# Side-chain swaps in a minibinder against a Streptomyces DUF3253 protein

The target was a DUF3253 domain-containing protein from Streptomyces.

Target sequence: MDFNITAQEEALLLRIREDLHAGSTPREDDLAAELGDEVRGRVRSLGARGWLVVRPAPDGTVYVEGLSSLAESALSNRRDVGDQ

Starting binder sequence: SLEEEELEEVSEEELDKLSLKEQTLLLYRKVNFILWVEAEGEISERQRRMVRATRRTIRVLKRRFKREERESKDPNLRKILRENAREAERILSQ

This is the structural model for those sequences.
């Protein structure tokens, strides 16, 4: 199983973490407006791979509800230890 | 899809082969699957069966995370295991 993420994916996770830690639940549309439409694929991919909690609303709006514990650990510990 | 159906139930023997990182990834993939299916207004009977199987897998993972938390002495691992169990409980209780 591949746990590697690209520099672009890591940057996106850090940006999302800023919003979540500030108490905001970022919308995919707002991330795309800020960072470019290609970020939509990154959000969806990171969700499908279990790095993010991604929730679509009934009206089609896509929210990023959280980082998984794997993502939080990876961003906090950097490259110190894989599985502690 | 057919790949989703093949991944809907994971045996305890298969889980025994996974690291904590792999089990964490699996948990959050299953959580996201439920969130995506439940957001649709009308879902098929096949999707309902997959959600039920997915919920069973999440219950097994929750039990395993709680057991591993009891057995671990590493505070960082215990935190991850506790967070995983709480996420499993959150999705199972909705």

All structures and effects described here came from computation, not from experiment.

1. When Asn76→Leu was introduced into the starting binder, the initial reference, predicted binding held steady. Neither side chain made a lasting contact with the target from this spot in helix 5, which probably explains why trading a polar amide for a hydrocarbon mattered so little. The swap was not kept.

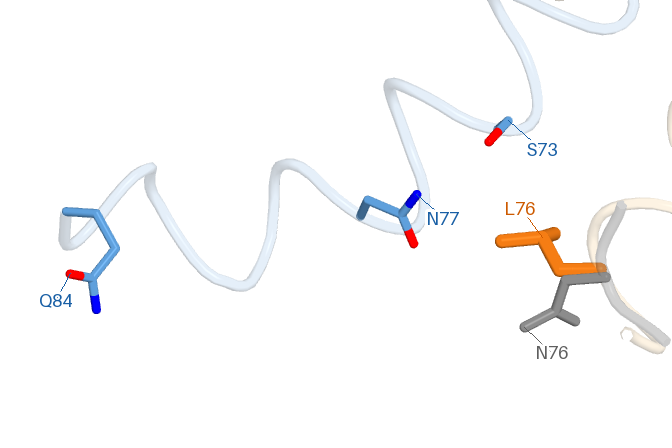
Binder swap Asn76→Leu, with the old side chain in gray, the new one in orange, and target residues Ser73, Asn77 and Gln84 in blue. These views use one predicted model apiece and draw its polar contacts as dashes; a bond that most other predictions lack is treated as absent in the text.

2. All told, the Leu25→Phe design was predicted to bind more strongly than the reference. In binder helix 3, leucine had rested against the target's Met1, Phe3, Arg49, Gly50 and Leu70, and phenylalanine kept all of these but Met1. Its broad ring may have filled this largely nonpolar patch better. This design became the reference.

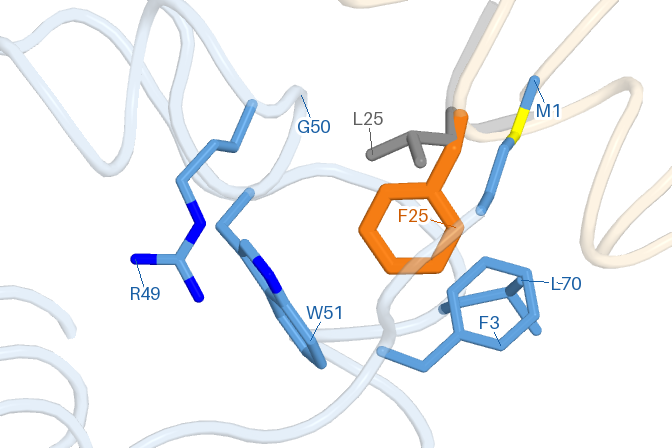
Leu25→Phe, shown with target Met1, Phe3, Arg49, Gly50, Trp51 and Leu70.

3. The swap Phe25→Asn seemed to hurt modelled binding. Asparagine touched target Met1 and hydrogen-bonded to the backbone of target Arg49, but gave up the ring's packing against Phe3, Gly50 and Leu70. The new bond apparently could not repay the lost nonpolar contact, and the binder kept Phe25.

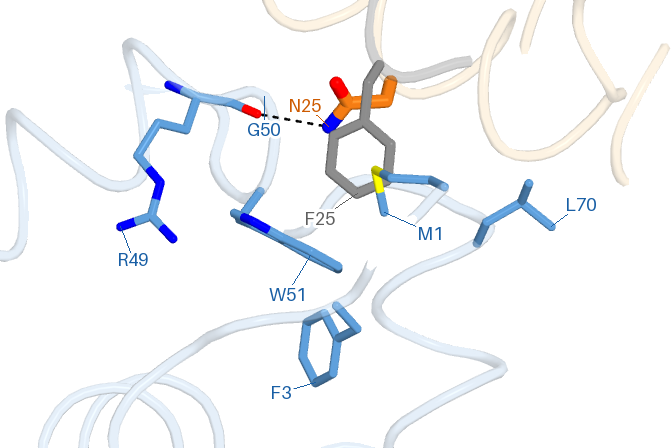
Phe25→Asn, shown with target Met1, Phe3, Arg49, Gly50 and Leu70.

4. With Lys21→Leu and Phe25→Gln, the predicted association deteriorated sharply. Lysine had lain against target Phe3 and Leu70, whereas leucine reached only Leu70. Glutamine held only target Arg49, through packing and a backbone hydrogen bond. Elsewhere, binder Arg29 gained contact with target Ala48, but the binder's Glu22 left target Phe3, its Trp36 lost a hydrogen bond to the target's Val54 backbone, and its Arg90 lost a salt bridge to target Glu65. Neither swap could be blamed alone, and both were dropped.

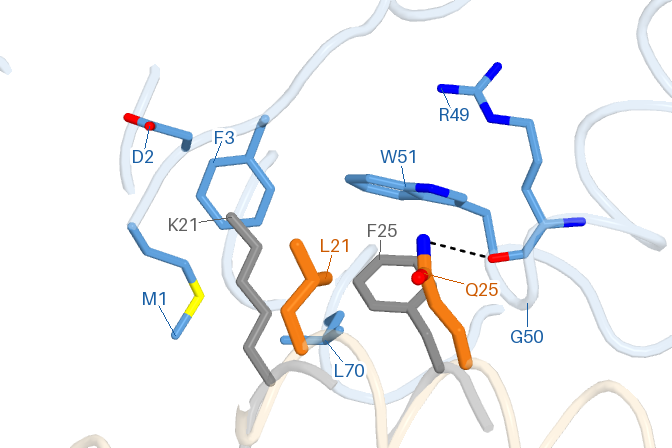
Lys21→Leu and Phe25→Gln, shown with target Met1, Phe3, Arg49, Gly50 and Leu70.

5. In the case of Phe25→Asn with Tyr28→Leu, affinity was expected to fall steeply. The binder's Phe25 had covered the patch around target Phe3 and Leu70, while its Tyr28 had lain against target Gly50, Val53 and Ser68. Without these rings, the binder could not be placed reliably on the target, so no new contacts could be read. The reference stood.

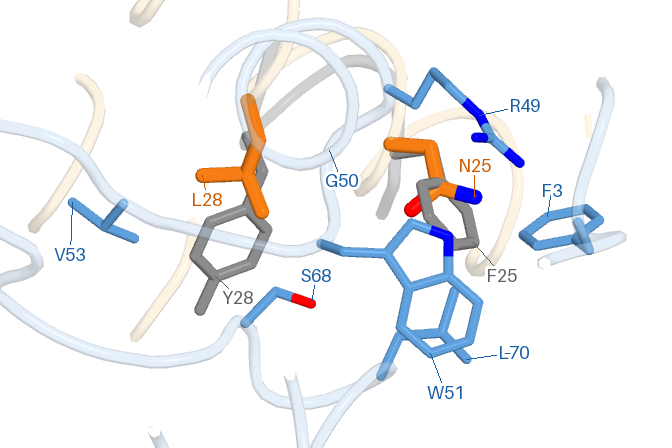
Phe25→Asn and Tyr28→Leu, shown with target Phe3, Gly50, Val53, Ser68 and Leu70.

6. With Arg29→Trp, computed binding weakened greatly. The binder's arginine had packed against target Arg49, and the tryptophan design had no trustworthy bound arrangement. A rigid, bulky indole may not fit where a flexible chain did. Arg29 stayed in the binder.

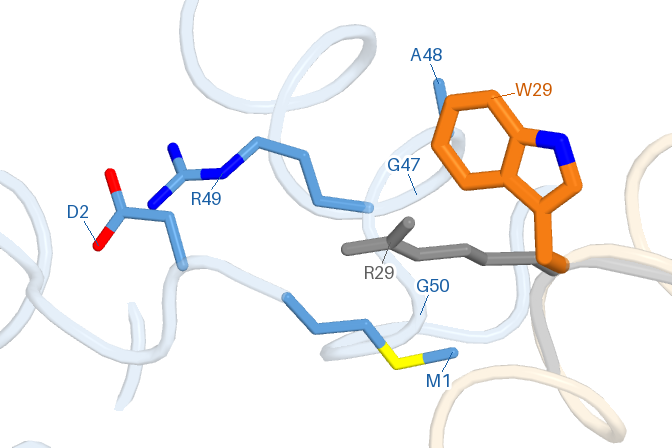
Arg29→Trp, laid onto the earlier design's pose, with target Met1, Ala48, Arg49 and Gly50.

7. When Phe25→Tyr and Leu35→Tyr entered the reference together, predicted binding declined severely. Binder Tyr25 kept the old ring's partners and added target Met1, while binder Tyr35 kept leucine's contact with target Arg55 and added Val53. However, binder Trp36 lost its backbone hydrogen bond to target Val54 and its packing against Val62. One or both larger side chains may have shifted the helix, so that local gains came at a neighbor's expense. Neither was kept.

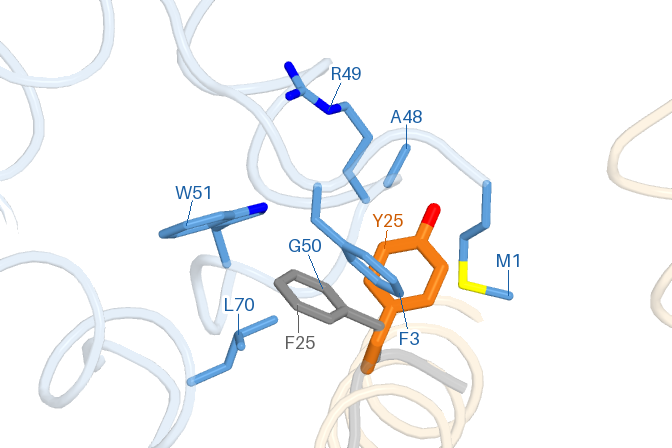
Phe25→Tyr, shown with target Met1, Phe3, Arg49, Gly50 and Leu70.

8. Overall, the design with Ala39→Leu and Asn84→Glu was predicted to bind far more weakly. Alanine had sat against target Pro56, and asparagine, in helix 5, had hydrogen-bonded to target Ser69. The new design's position on the target was uncertain. Either longer side chain could have crowded its site, but the pairing left the cause open. Both were discarded.

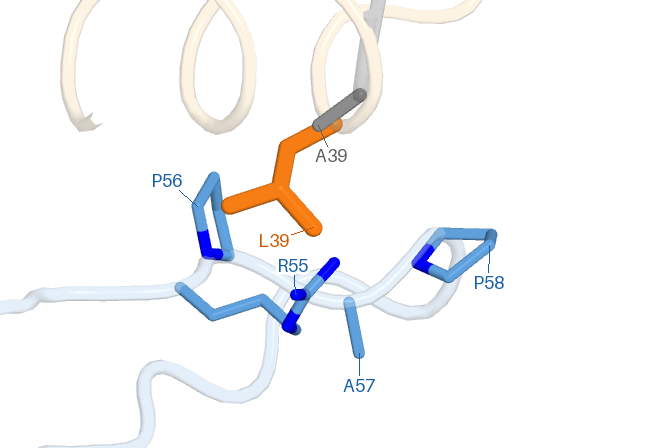
Ala39→Leu, laid onto the earlier design's pose, with target Arg55, Pro56, Ala57 and Pro58.

9. Pairing Arg29→Glu with Asn84→Asp seemed to help modelled binding. Glutamate packed against target Arg49 as arginine had, and aspartate preserved the hydrogen bond to target Ser69. Binder Tyr28 also gained a hydrogen bond to that serine's backbone. An acid near the target's arginine and a charged acceptor for its serine were both plausible benefits, which this design could not separate. It became the reference, carrying both swaps along with Phe25.

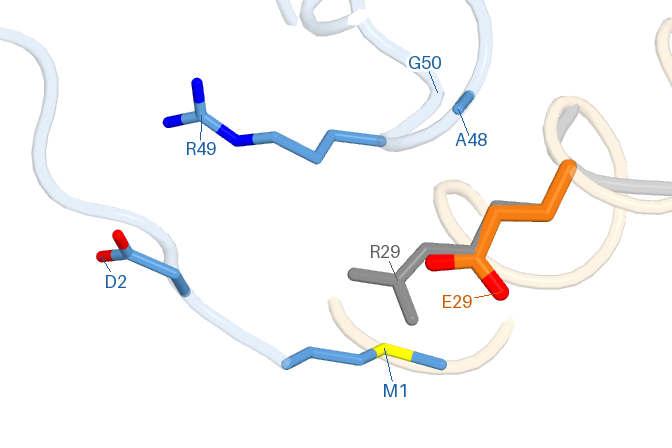
Arg29→Glu, shown with target Met1, Asp2, Ala48, Arg49 and Gly50.

10. With Tyr28→Ala, the computed association seemed to deteriorate drastically. Tyrosine had spanned target Gly50, Val53 and Ser68 and bonded to the Ser69 backbone. A methyl group presumably could not cover that surface, and no dependable bound structure emerged. The binder retained Tyr28.

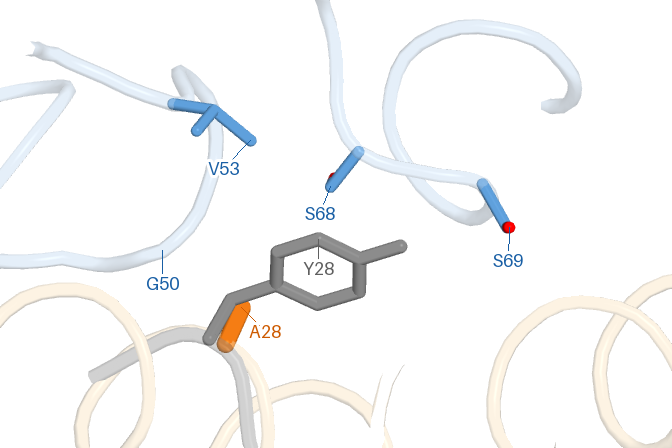
Tyr28→Ala, shown with target Gly50, Val53, Ser68 and Ser69.

11. Given Phe25→Thr and Tyr28→Leu, affinity was expected to decrease greatly. In the reference, binder Phe25 touched target Met1, Phe3, Gly50, Trp51 and Leu70, with binder Tyr28 covering the adjoining surface one helical turn away. The smaller replacements left the binding geometry unresolved, consistent with a need for broad packing here. The reference was unchanged.

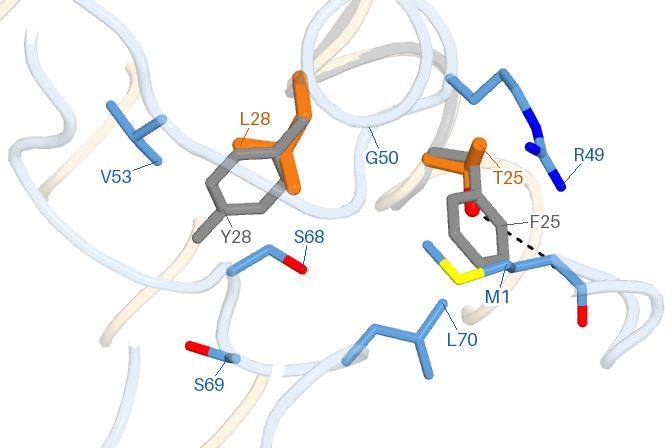
Phe25→Thr and Tyr28→Leu, shown with target Met1, Gly50, Val53, Ser68 and Leu70.

12. With Glu29→Arg, predicted binding improved. Both side chains packed against target Arg49, so the contacts did not explain the gain, and simple charge pairing would have suggested the opposite. The reversal also isolated Asn84→Asp, now the only difference from design 2: the gain in design 9 evidently came from aspartate, perhaps through a stronger hydrogen bond to target Ser69. The new reference carried Phe25, Arg29 and Asp84.

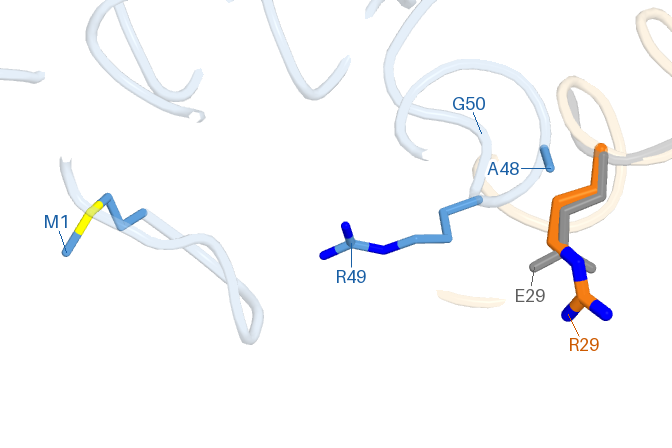
Glu29→Arg, shown with target Met1, Ala48, Arg49 and Gly50.

13. When Asn32→Ser was introduced, modelled binding declined sharply. The asparagine had hydrogen-bonded to the target backbone at Gly47, Leu52 and Val54, whereas serine reached only Val54. Binder Trp36 also lost its bond to that residue, although binder Phe25 picked up target Met1. A short hydroxyl probably could not bridge the backbone groups that an amide could. Asn32 remained in the binder.

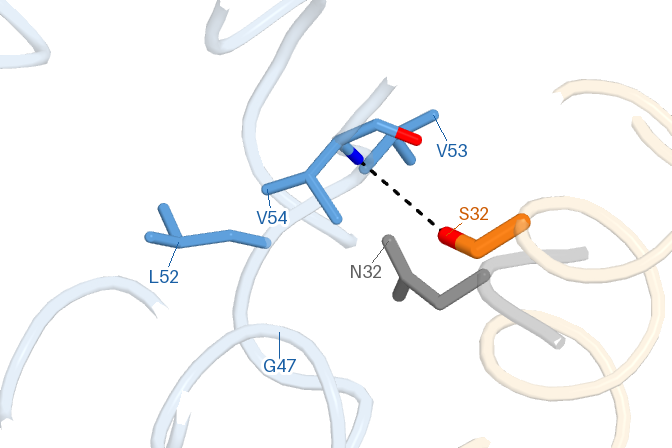
Asn32→Ser, shown with target Gly47, Leu52, Val53 and Val54.

14. All told, the Tyr28→Leu design was computed to bind much more weakly. Tyrosine had covered target Gly50, Val53 and Ser68, and with leucine the binder found no convincing placement. Previously seen only in pairs, this swap proved damaging alone, suggesting that hydrophobicity could not replace tyrosine's reach and flat shape. It was not kept.

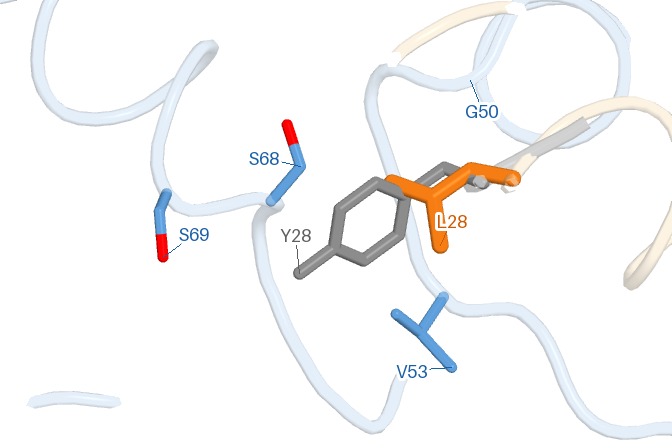
Tyr28→Leu, shown with target Gly50, Val53, Ser68 and Ser69.

15. The swap Glu13→Arg seemed not to matter for predicted binding. Neither residue, in binder helix 2, touched the target consistently, so the charge reversal was probably too remote to count. Binder Trp36 lost contact with target Val62 at no evident cost. The reference stayed as it was.

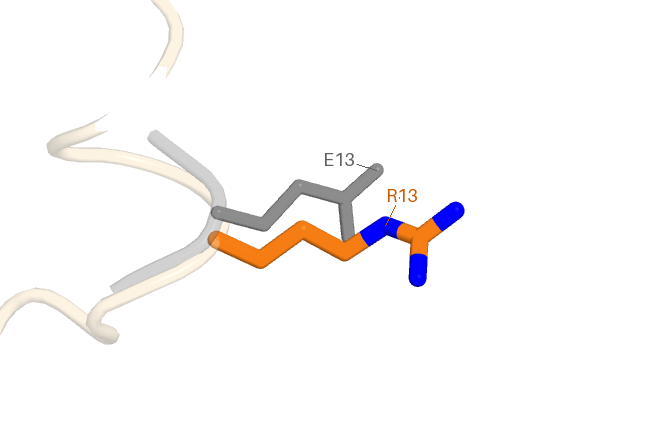
Glu13→Arg, with no target residue near enough to be drawn.

16. With Lys21→Leu and Phe25→Gln, now on the Asp84 binder, the predicted association deteriorated. Leucine preserved lysine's contacts with target Phe3 and Leu70, but glutamine exchanged the ring's packing against target Phe3, Gly50, Trp51 and Leu70 for contact and a backbone hydrogen bond with Arg49. The binder's Arg29 and Asn32 stopped packing against target Arg49 and Gly47, respectively, and its Trp36 lost the bond to target Val54. Losing the ring was a plausible cause, as in design 3, though neither swap was isolated. Both were dropped.

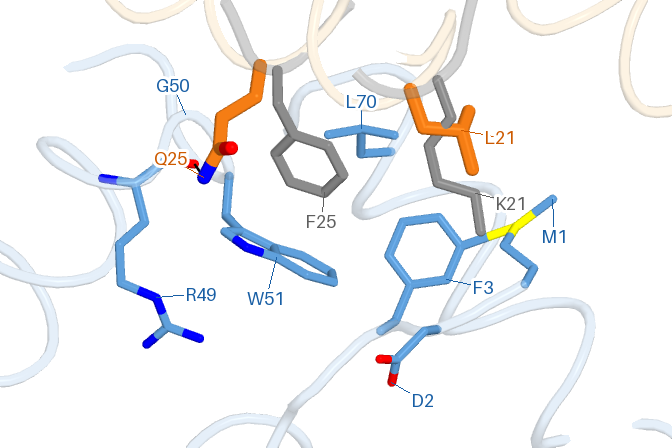
Lys21→Leu and Phe25→Gln, shown with target Phe3, Arg49, Gly50, Trp51 and Leu70.

The best overall was design 12, which differed from the start by Leu25→Phe and Asn84→Asp. It was predicted to bind far better than the starting binder, with a confidently modelled interface.

Final binder sequence: SLEEEELEEVSEEELDKLSLKEQTFLLYRKVNFILWVEAEGEISERQRRMVRATRRTIRVLKRRFKREERESKDPNLRKILREDAREAERILSQ

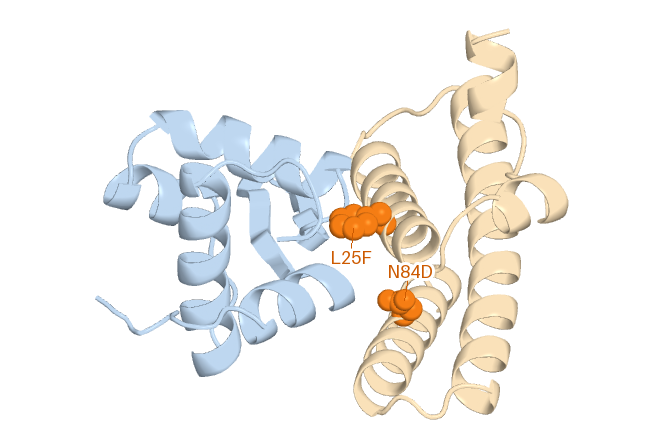
The whole final complex, with the target in pale blue, the binder in pale orange, and the changed side chains, Phe25 and Asp84, as orange spheres.

The predictions favored an interface carried by binder helix 3. Position 25 did best with phenylalanine against the target's Phe3, Gly50, Trp51 and Leu70; position 28 with tyrosine across its Gly50, Val53 and Ser68; and position 32 with an asparagine amide bonded to its backbone. Arginine was preferred at binder position 29, and aspartate at position 84 in helix 5, facing target Ser69. Binder Trp36 was never swapped, but its hydrogen bond to target Val54 vanished in several designs predicted to be weaker, so it appeared worth preserving.

The predictions disfavored small or polar replacements for binder Phe25, smaller side chains at 28 and 32, and tryptophan at 29. Leucine at 21 or 39, tyrosine at 25 or 35, and glutamate at 84 appeared only in unfavorable pairs, which left their individual effects uncertain. Swaps away from the interface, at 13 and 76, offered no predicted gain.